Mutating a nanobody against a GNAT family N-acetyltransferase

The nanobody covers a surface of this Alteromonadales enzyme where helices meet strands. The helical side offers acidic and hydrophobic side chains, and the strands add a mixture of nonpolar and charged ones. All structures and binding effects here come from computation, not from experiment.

Target sequence: MQTYKEAAIEESDLLTSLVRRAKAHWGYPQEWMEEWKEELTISPSYIASNIVVVLESDKKIVGFFGLELKDGFAYLGHLWIEPSHIGTGLGKLLFAKVCKEALNRGYSTMELVADPNAEGFYRRYGATKIDEVHGSILGTPRVLPRLRLNLKSTNKSLNNDAEKRAF

Starting nanobody: QVQLVESGGGLVQAGGSLRLSCAASGITARLFYMAWYRQDPGKQRALVARIKLSGSTEYDDSVKGRFTISRDNAKNTVHLQMNSLKPEDTAVYYCNAERILTNEVYWGQGTQVTVSS

Predicted structure:
Amino acid sequence: MQTYKEAAIEESDLLTSLVRRAKAHWGYPQEWMEEWKEELTISPSYIASNIVVVLESDKKIVGFFGLELKDGFAYLGHLWIEPSHIGTGLGKLLFAKVCKEALNRGYSTMELVADPNAEGFYRRYGATKIDEVHGSILGTPRVLPRLRLNLKSTNKSLNNDAEKRAF
Amino acid sequence: QVQLVESGGGLVQAGGSLRLSCAASGITARLFYMAWYRQDPGKQRALVARIKLSGSTEYDDSVKGRFTISRDNAKNTVHLQMNSLKPEDTAVYYCNAERILTNEVYWGQGTQVTVSS
Repeated sequence: MQTYKEAAIEESDLLTSLVRRAKAHWGYPQEWMEEWKEELTISPSYIASNIVVVLESDKKIVGFFGLELKDGFAYLGHLWIEPSHIGTGLGKLLFAKVCKEALNRGYSTMELVADPNAEGFYRRYGATKIDEVHGSILGTPRVLPRLRLNLKSTNKSLNNDAEKRAF
Repeated sequence: QVQLVESGGGLVQAGGSLRLSCAASGITARLFYMAWYRQDPGKQRALVARIKLSGSTEYDDSVKGRFTISRDNAKNTVHLQMNSLKPEDTAVYYCNAERILTNEVYWGQGTQVTVSS
């Protein structure tokens, strides 16, 4: 049984572990994972200050999002699925949920900077690339897509598909 | 729109103190590595102090024990307390925000610090 709930501050370590497993799923070098360690932490203060919603299946956390509200747009800071549940449709359900949450709070636009391995997922569900963010990690160049969603049109499409794919 | 606005620079005599402040808007500063850099004429910007998401700090050797970086998450600000100032500390100081996961890097416009003998 799938349910949504607001994250409790006490779930900081559980969510942090999920983020790190999900990020590592793409096969990044361990030294990159170490470099990212602090940014791959979901602190109690992050949970307290942002909209953090957990997806549970059979009373186990299988995913979550972190939505950061900005002046003029919502920012999707986190969207993570437990690796064992990737490809089961839960990512689409969670994405539809965060889009609805942002809409309910009065936003028409959501932005994010995506892992390149996740760009296809977001673009499949209506995001468009609006910039490339150039940088490096430990001397290796790395280019990340900045994506934007029109929440009204995207949320309507996702809700229809999400209802049909709720497993 | 992201903005980093520095304040607190100025002219001070050697041995004196200054407190630099950096007000962030458009980002949540606690989600970024926040830092102070300095720039000497004709040189690249050099790290002076950094505060990480965990709150741990790092300093250039020349300022250890004299400078302290701190963050006020409630006010979305970062500070550099500069004590026992020397003429060699004279430079333009820049606030920097960096998020490694996203390649996001932001800079303030800089504030002049001048330490007279």

Numbering runs sequentially along each chain, not by an antibody scheme. Mutations are always in the nanobody, and each variant is made from and compared with the baseline, the best design so far.

1. In the computational model, does T28S/L101F tighten or loosen the complex? It loosens it greatly, leaving no reliable pose. Thr28 in CDR1 only grazes target Lys70, whereas Leu101 in CDR3 rests against target Trp36, Glu39 and Leu40 and hydrogen-bonds to Glu39 through its backbone. A rigid phenyl ring may not fit there, though the mutations are not tested separately.

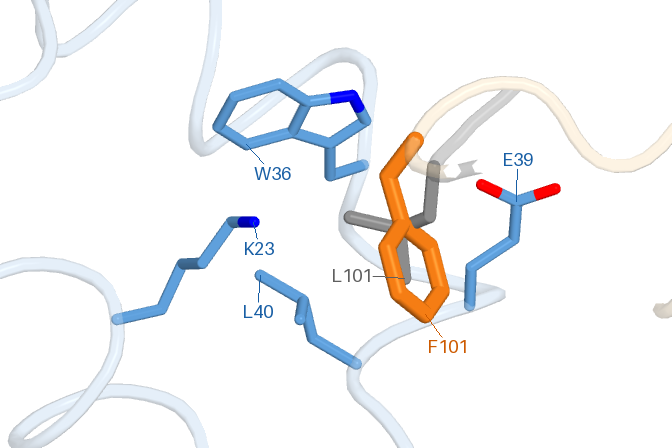
L101F beside target Trp36, Glu39 and Leu40, with the old side chain gray, the new one orange and the target blue. Dashes in these pictures mark polar contacts in a single prediction; some don't hold up in repeat predictions, and the text doesn't count them.

2. Does predicted binding get worse or better with T28K/I100Y? Much worse, most likely, and no dependable pose emerges. Ile100 in CDR3 lies against target Trp36, with a backbone hydrogen bond to Glu39. Tyrosine could crowd that spot, or the new Lys28 could be repelled by target Lys70.

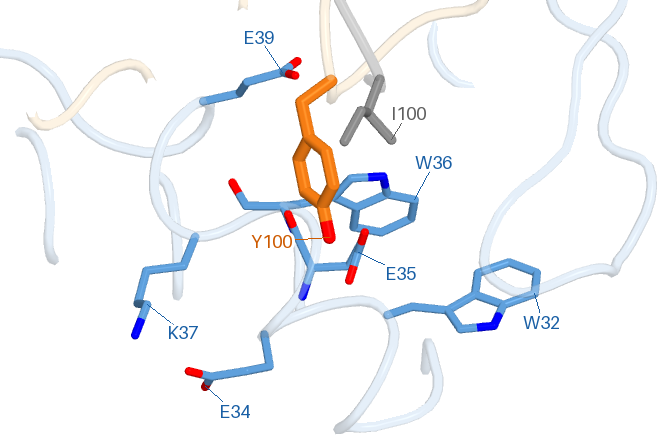
I100Y overlaid on the baseline pose, near target Glu35, Trp36 and Glu39.

3. What is your best estimate: does T28S/A29V/S56I strengthen, weaken or preserve binding? It strengthens it, by this estimate, and becomes the baseline. The contacts do not explain why. In CDR1, Ser28 still grazes target Lys70 and position 29 still makes no lasting contact, while position 56 in CDR2 only brushes target Glu38, as before. Since Ser28 is tolerated here, Phe101 looks the likelier problem in variant 1.

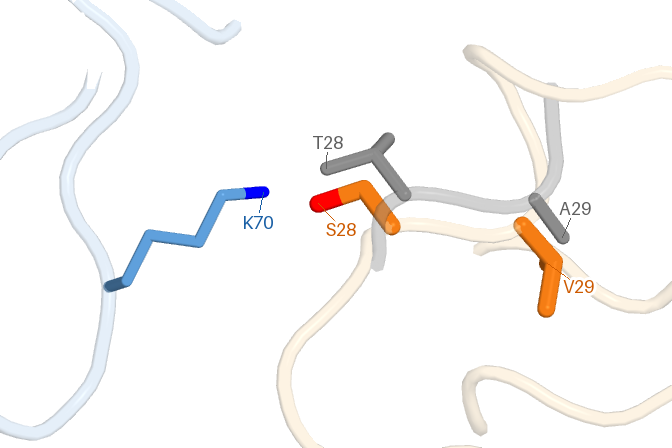
T28S and A29V, shown with target Lys70.

4. Does Y33N/L101W/T102Q tighten or loosen the modelled complex? It loosens it severely, and no trustworthy pose is found. In the baseline, Tyr33 in CDR1 leans on target Glu39, Leu101 sits against the Trp36 patch, and Thr102 in CDR3 meets target Val113. The variant shrinks the first side chain and enlarges the others, so any of them could spoil the fit.

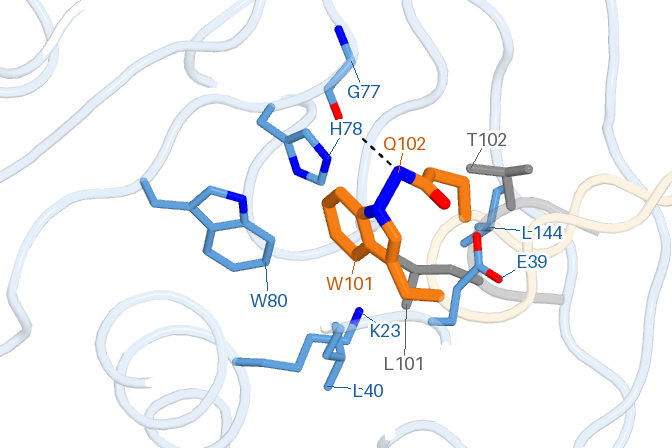
L101W and T102Q among target residues including Glu39, Leu40 and Leu144.

5. Is binding expected to get worse or better with G26D/K52N? Worse, most likely. Gly26 in CDR1 hardly reaches target Lys70, while Asp26 hydrogen-bonds to the backbone of target Asp71. In CDR2, Asn52 replaces the lysine's packing on target Glu38 with a hydrogen bond. Nanobody Arg99 gains contact with target Glu39, but Ser54 loses its backbone bond to Glu38. That loss, or the more negative charge facing acidic residues, may outweigh the gains.

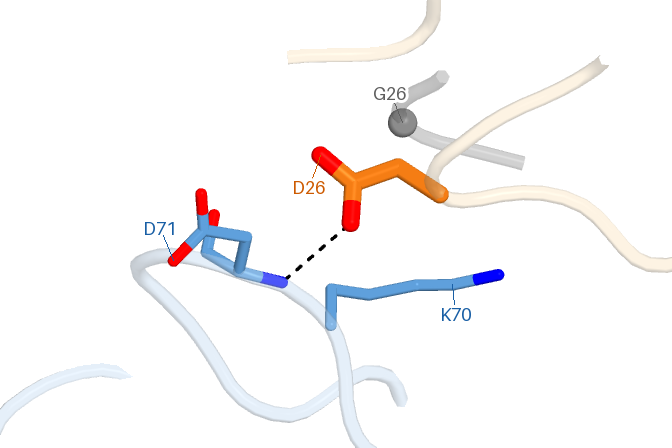
G26D next to target Lys70 and Asp71.

6. Would you estimate that G26V/K52R strengthens, weakens or preserves binding? It is predicted to strengthen it, and both mutations are carried forward. Val26 packs against target Phe73 and makes a backbone hydrogen bond to Lys70. Arg52 keeps the packing on target Glu38 and adds a salt bridge, although nanobody Arg99 loses one with target Glu68. Both a nonpolar group at an aromatic ring and a positive charge at a carboxylate are plausible benefits, and neither can take sole credit.

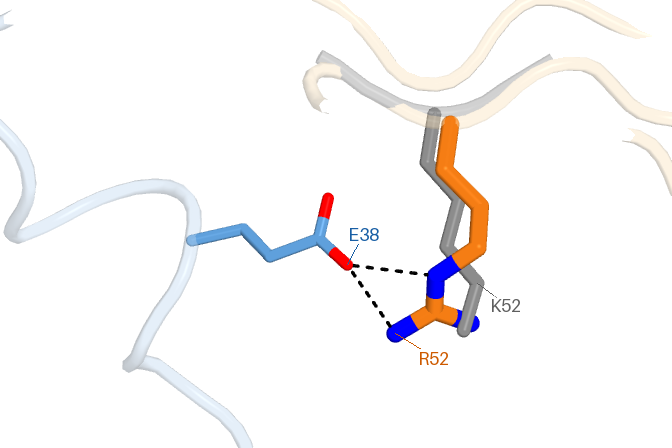
K52R beside target Glu38.

7. In the model, does S54I/R99I/N103D make the complex tighter or looser? Far looser, with no credible pose. Ser54 in CDR2 hydrogen-bonds to target Glu38, and Arg99 in CDR3 forms a salt bridge with Glu39 in this baseline. Isoleucine side chains can do neither. Asn103, also in CDR3, hydrogen-bonds to the backbone of target Val133 and Arg142, and aspartate lacks its amide donor. Any of these losses could matter.

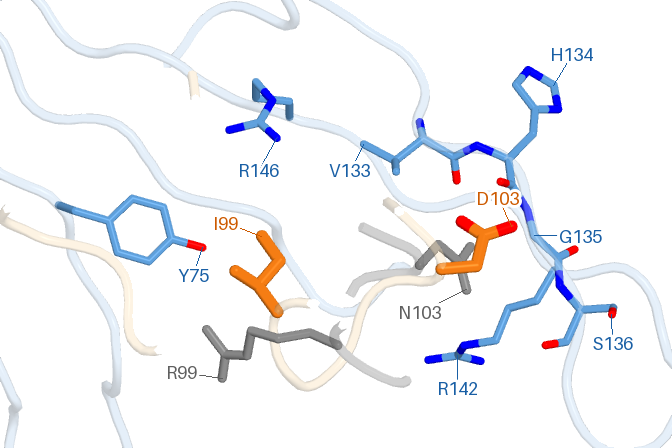
N103D and R99I overlaid on the baseline pose, with target Tyr75, Val133, Arg142 and Arg146.

8. Can you tell whether predicted binding gets worse or better with L101S/N103Y? Much worse, most likely, and the model settles on no convincing pose. Serine is probably too small and polar to replace Leu101 against target Trp36 and Leu40. Tyrosine, meanwhile, puts a large ring where the compact Asn103 amide meets the target backbone. Their separate effects are unresolved here.

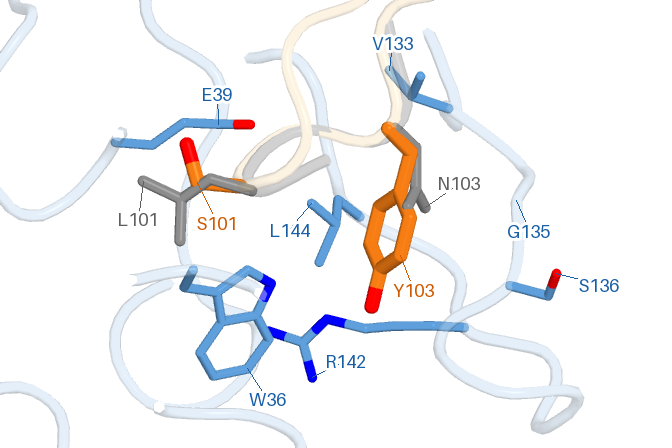
N103Y and L101S overlaid on the baseline pose, with target Trp36, Glu39, Val133 and Arg142.

9. By your best estimate, does I100V strengthen, weaken or preserve binding? It roughly preserves it, by this estimate, and the baseline keeps Ile100. Valine retains both the packing on target Trp36 and the backbone bond to Glu39, suggesting that a slightly smaller branched side chain suffices.

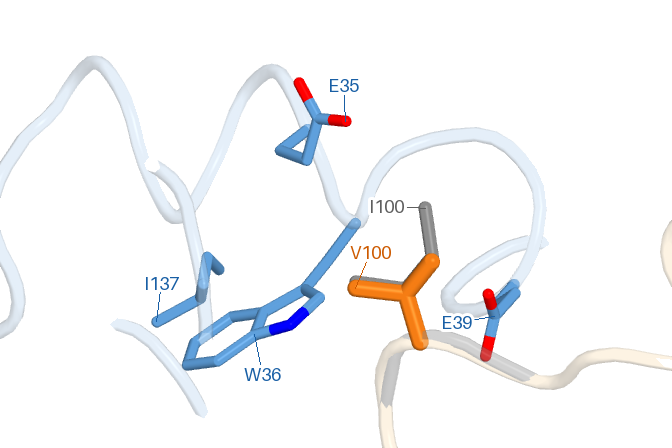
I100V near target Glu35, Trp36 and Glu39.

10. Does L53Y/Y106D tighten or loosen the computed complex? It loosens it sharply, and no reliable pose remains. Leu53 in CDR2 lies against target Glu38 and Glu39, with a backbone bond to Glu38, whereas Tyr106 in CDR3 merely skims target Arg146. Bulk at the closer contact is a reasonable suspect, but Asp106 could also disturb its own loop.

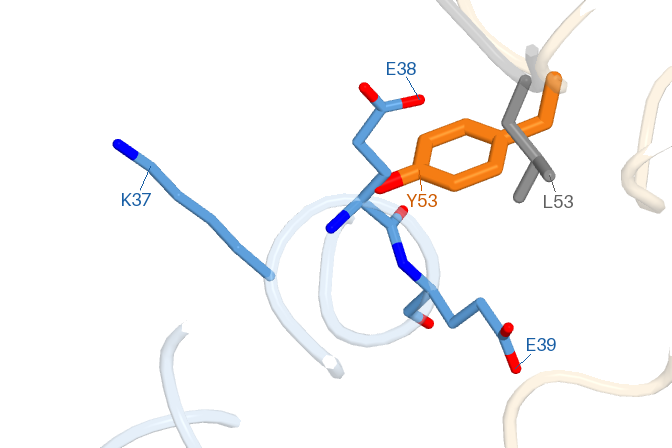
L53Y overlaid on the baseline pose, beside target Lys37, Glu38 and Glu39.

11. Does V26R/S28R/L53N make predicted binding worse or better? Far worse, most likely, and the nanobody shifts position. Neither new arginine holds a contact, so the links from position 26 to target Lys70 and Phe73 disappear. Asn53 only brushes target Glu35, Glu38 and Glu39. Nanobody Arg30 gains a salt bridge to Glu38, and Tyr33 and Arg52 bond to Glu35, but Leu31, Tyr33 and Arg52 lose their packing on target Tyr46, Glu39 and Glu38, respectively. The new polar links apparently cannot replace the original fit.

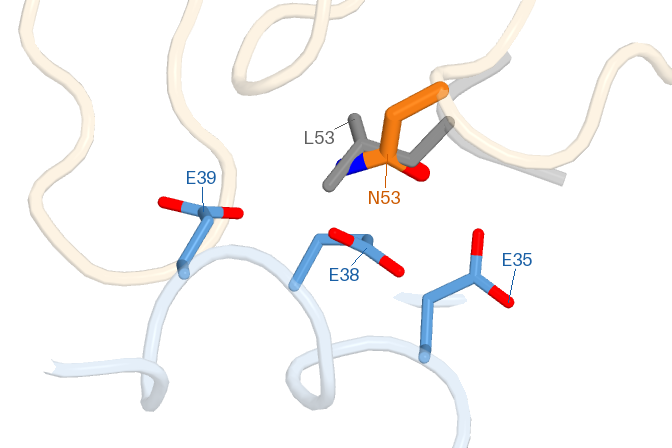
L53N with target Glu35, Glu38 and Glu39, the baseline nanobody overlaid on the variant's pose.

12. Would you expect V26E/S28E/L101Y to strengthen, weaken or preserve binding? It weakens it greatly, by this estimate, and yields no dependable pose. Glutamates replace Val26, which rests on target Phe73, and Ser28, which lies near Lys70. Tyrosine again places an aromatic ring at the Leu101 site. Crowding there would fit variants 1 and 4, but the added negative charge may also contribute.

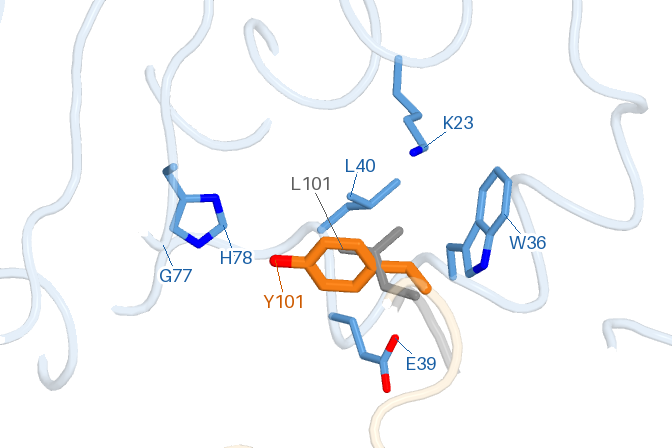
L101Y among target Lys23, Trp36, Glu39 and Leu40.

13. In the computational model, does Y106W tighten or loosen the complex? Neither; it is about unchanged, and Tyr106 stays. Either ring makes only glancing contact with target Arg146, so the extra aromatic surface seems to find little use.

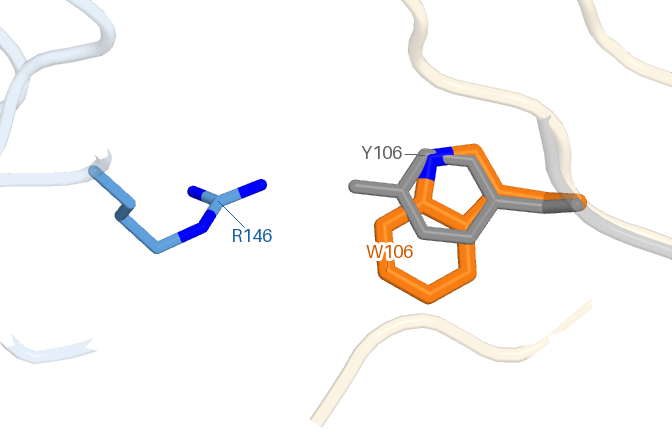
Y106W near target Arg146.

14. Does predicted binding get worse or better with N103Y alone? Much worse, most likely. Tyrosine still packs against target His134, Gly135 and Leu144 and also contacts Ser136 and Arg142, but the hydrogen bonds to the Val133 and Arg142 backbone are gone. Nanobody Val26 also loses its bond to target Lys70. Packing evidently does not substitute for the amide's bonds, and this mutation could by itself account for variant 8.

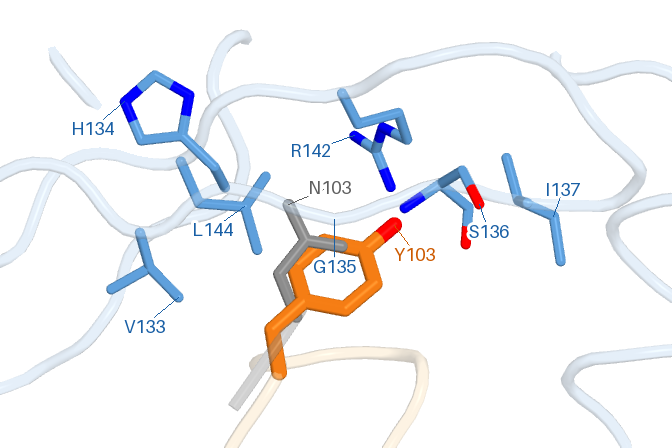
N103Y beside target Val133, His134, Gly135, Arg142 and Leu144.

15. What is your estimate for E104L: stronger, weaker or similar binding? Stronger, by this estimate, and the mutation is kept. Glu104 in CDR3 forms a salt bridge with target Arg146, which leucine trades for packing on target Val113. Elsewhere, nanobody Leu31 gains contact with target Glu68, framework Asn76 meets target Lys70, and the Val26 backbone bond moves from Lys70 to Asp71. Covering a nonpolar patch may be worth more than the salt bridge, though the distant adjustments could also help.

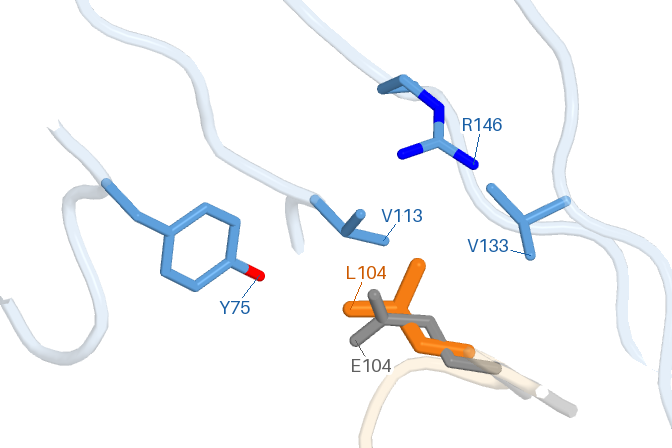
E104L with target Tyr75, Val113, Val133 and Arg146.

The best design is variant 15, carrying G26V/T28S/A29V/K52R/S56I/E104L. It is predicted to bind far better than the starting nanobody, with a confidently modelled interface.

Final nanobody: QVQLVESGGGLVQAGGSLRLSCAASVISVRLFYMAWYRQDPGKQRALVARIRLSGITEYDDSVKGRFTISRDNAKNTVHLQMNSLKPEDTAVYYCNAERILTNLVYWGQGTQVTVSS

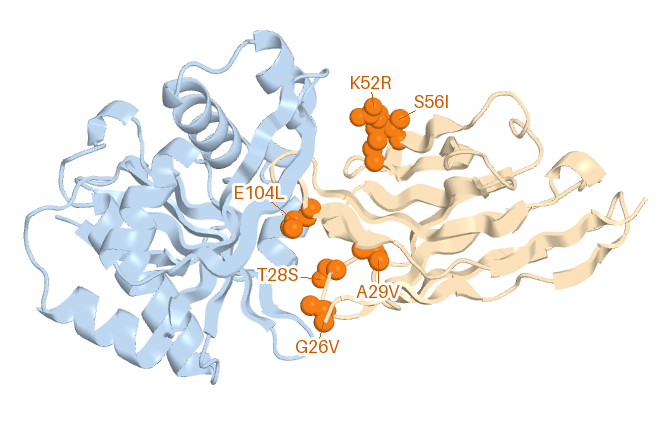
The whole final complex, with the target pale blue, the nanobody pale orange and the mutated side chains as orange spheres.

On the target's helical side, the predictions favor aliphatic residues against Trp36, Glu39 and Leu40: isoleucine or valine at nanobody position 100 and leucine at 101. Target Glu38 is well served by Arg52, Leu53 and Ser54, which supply positive charge, packing and hydrogen bonds. On the strands, the predictions favor Asn103 for bonding to the target backbone, Leu104 alongside Thr102 at target Val113, and Val26 at target Phe73. Position 106 accepts tyrosine or tryptophan.

The clearest thing to avoid is tyrosine in place of Asn103. Variants with aromatic rings at 53, 100 or 101, serine at 101, or a charge at 26 also fare poorly in the model, although each carries other mutations that may share the blame.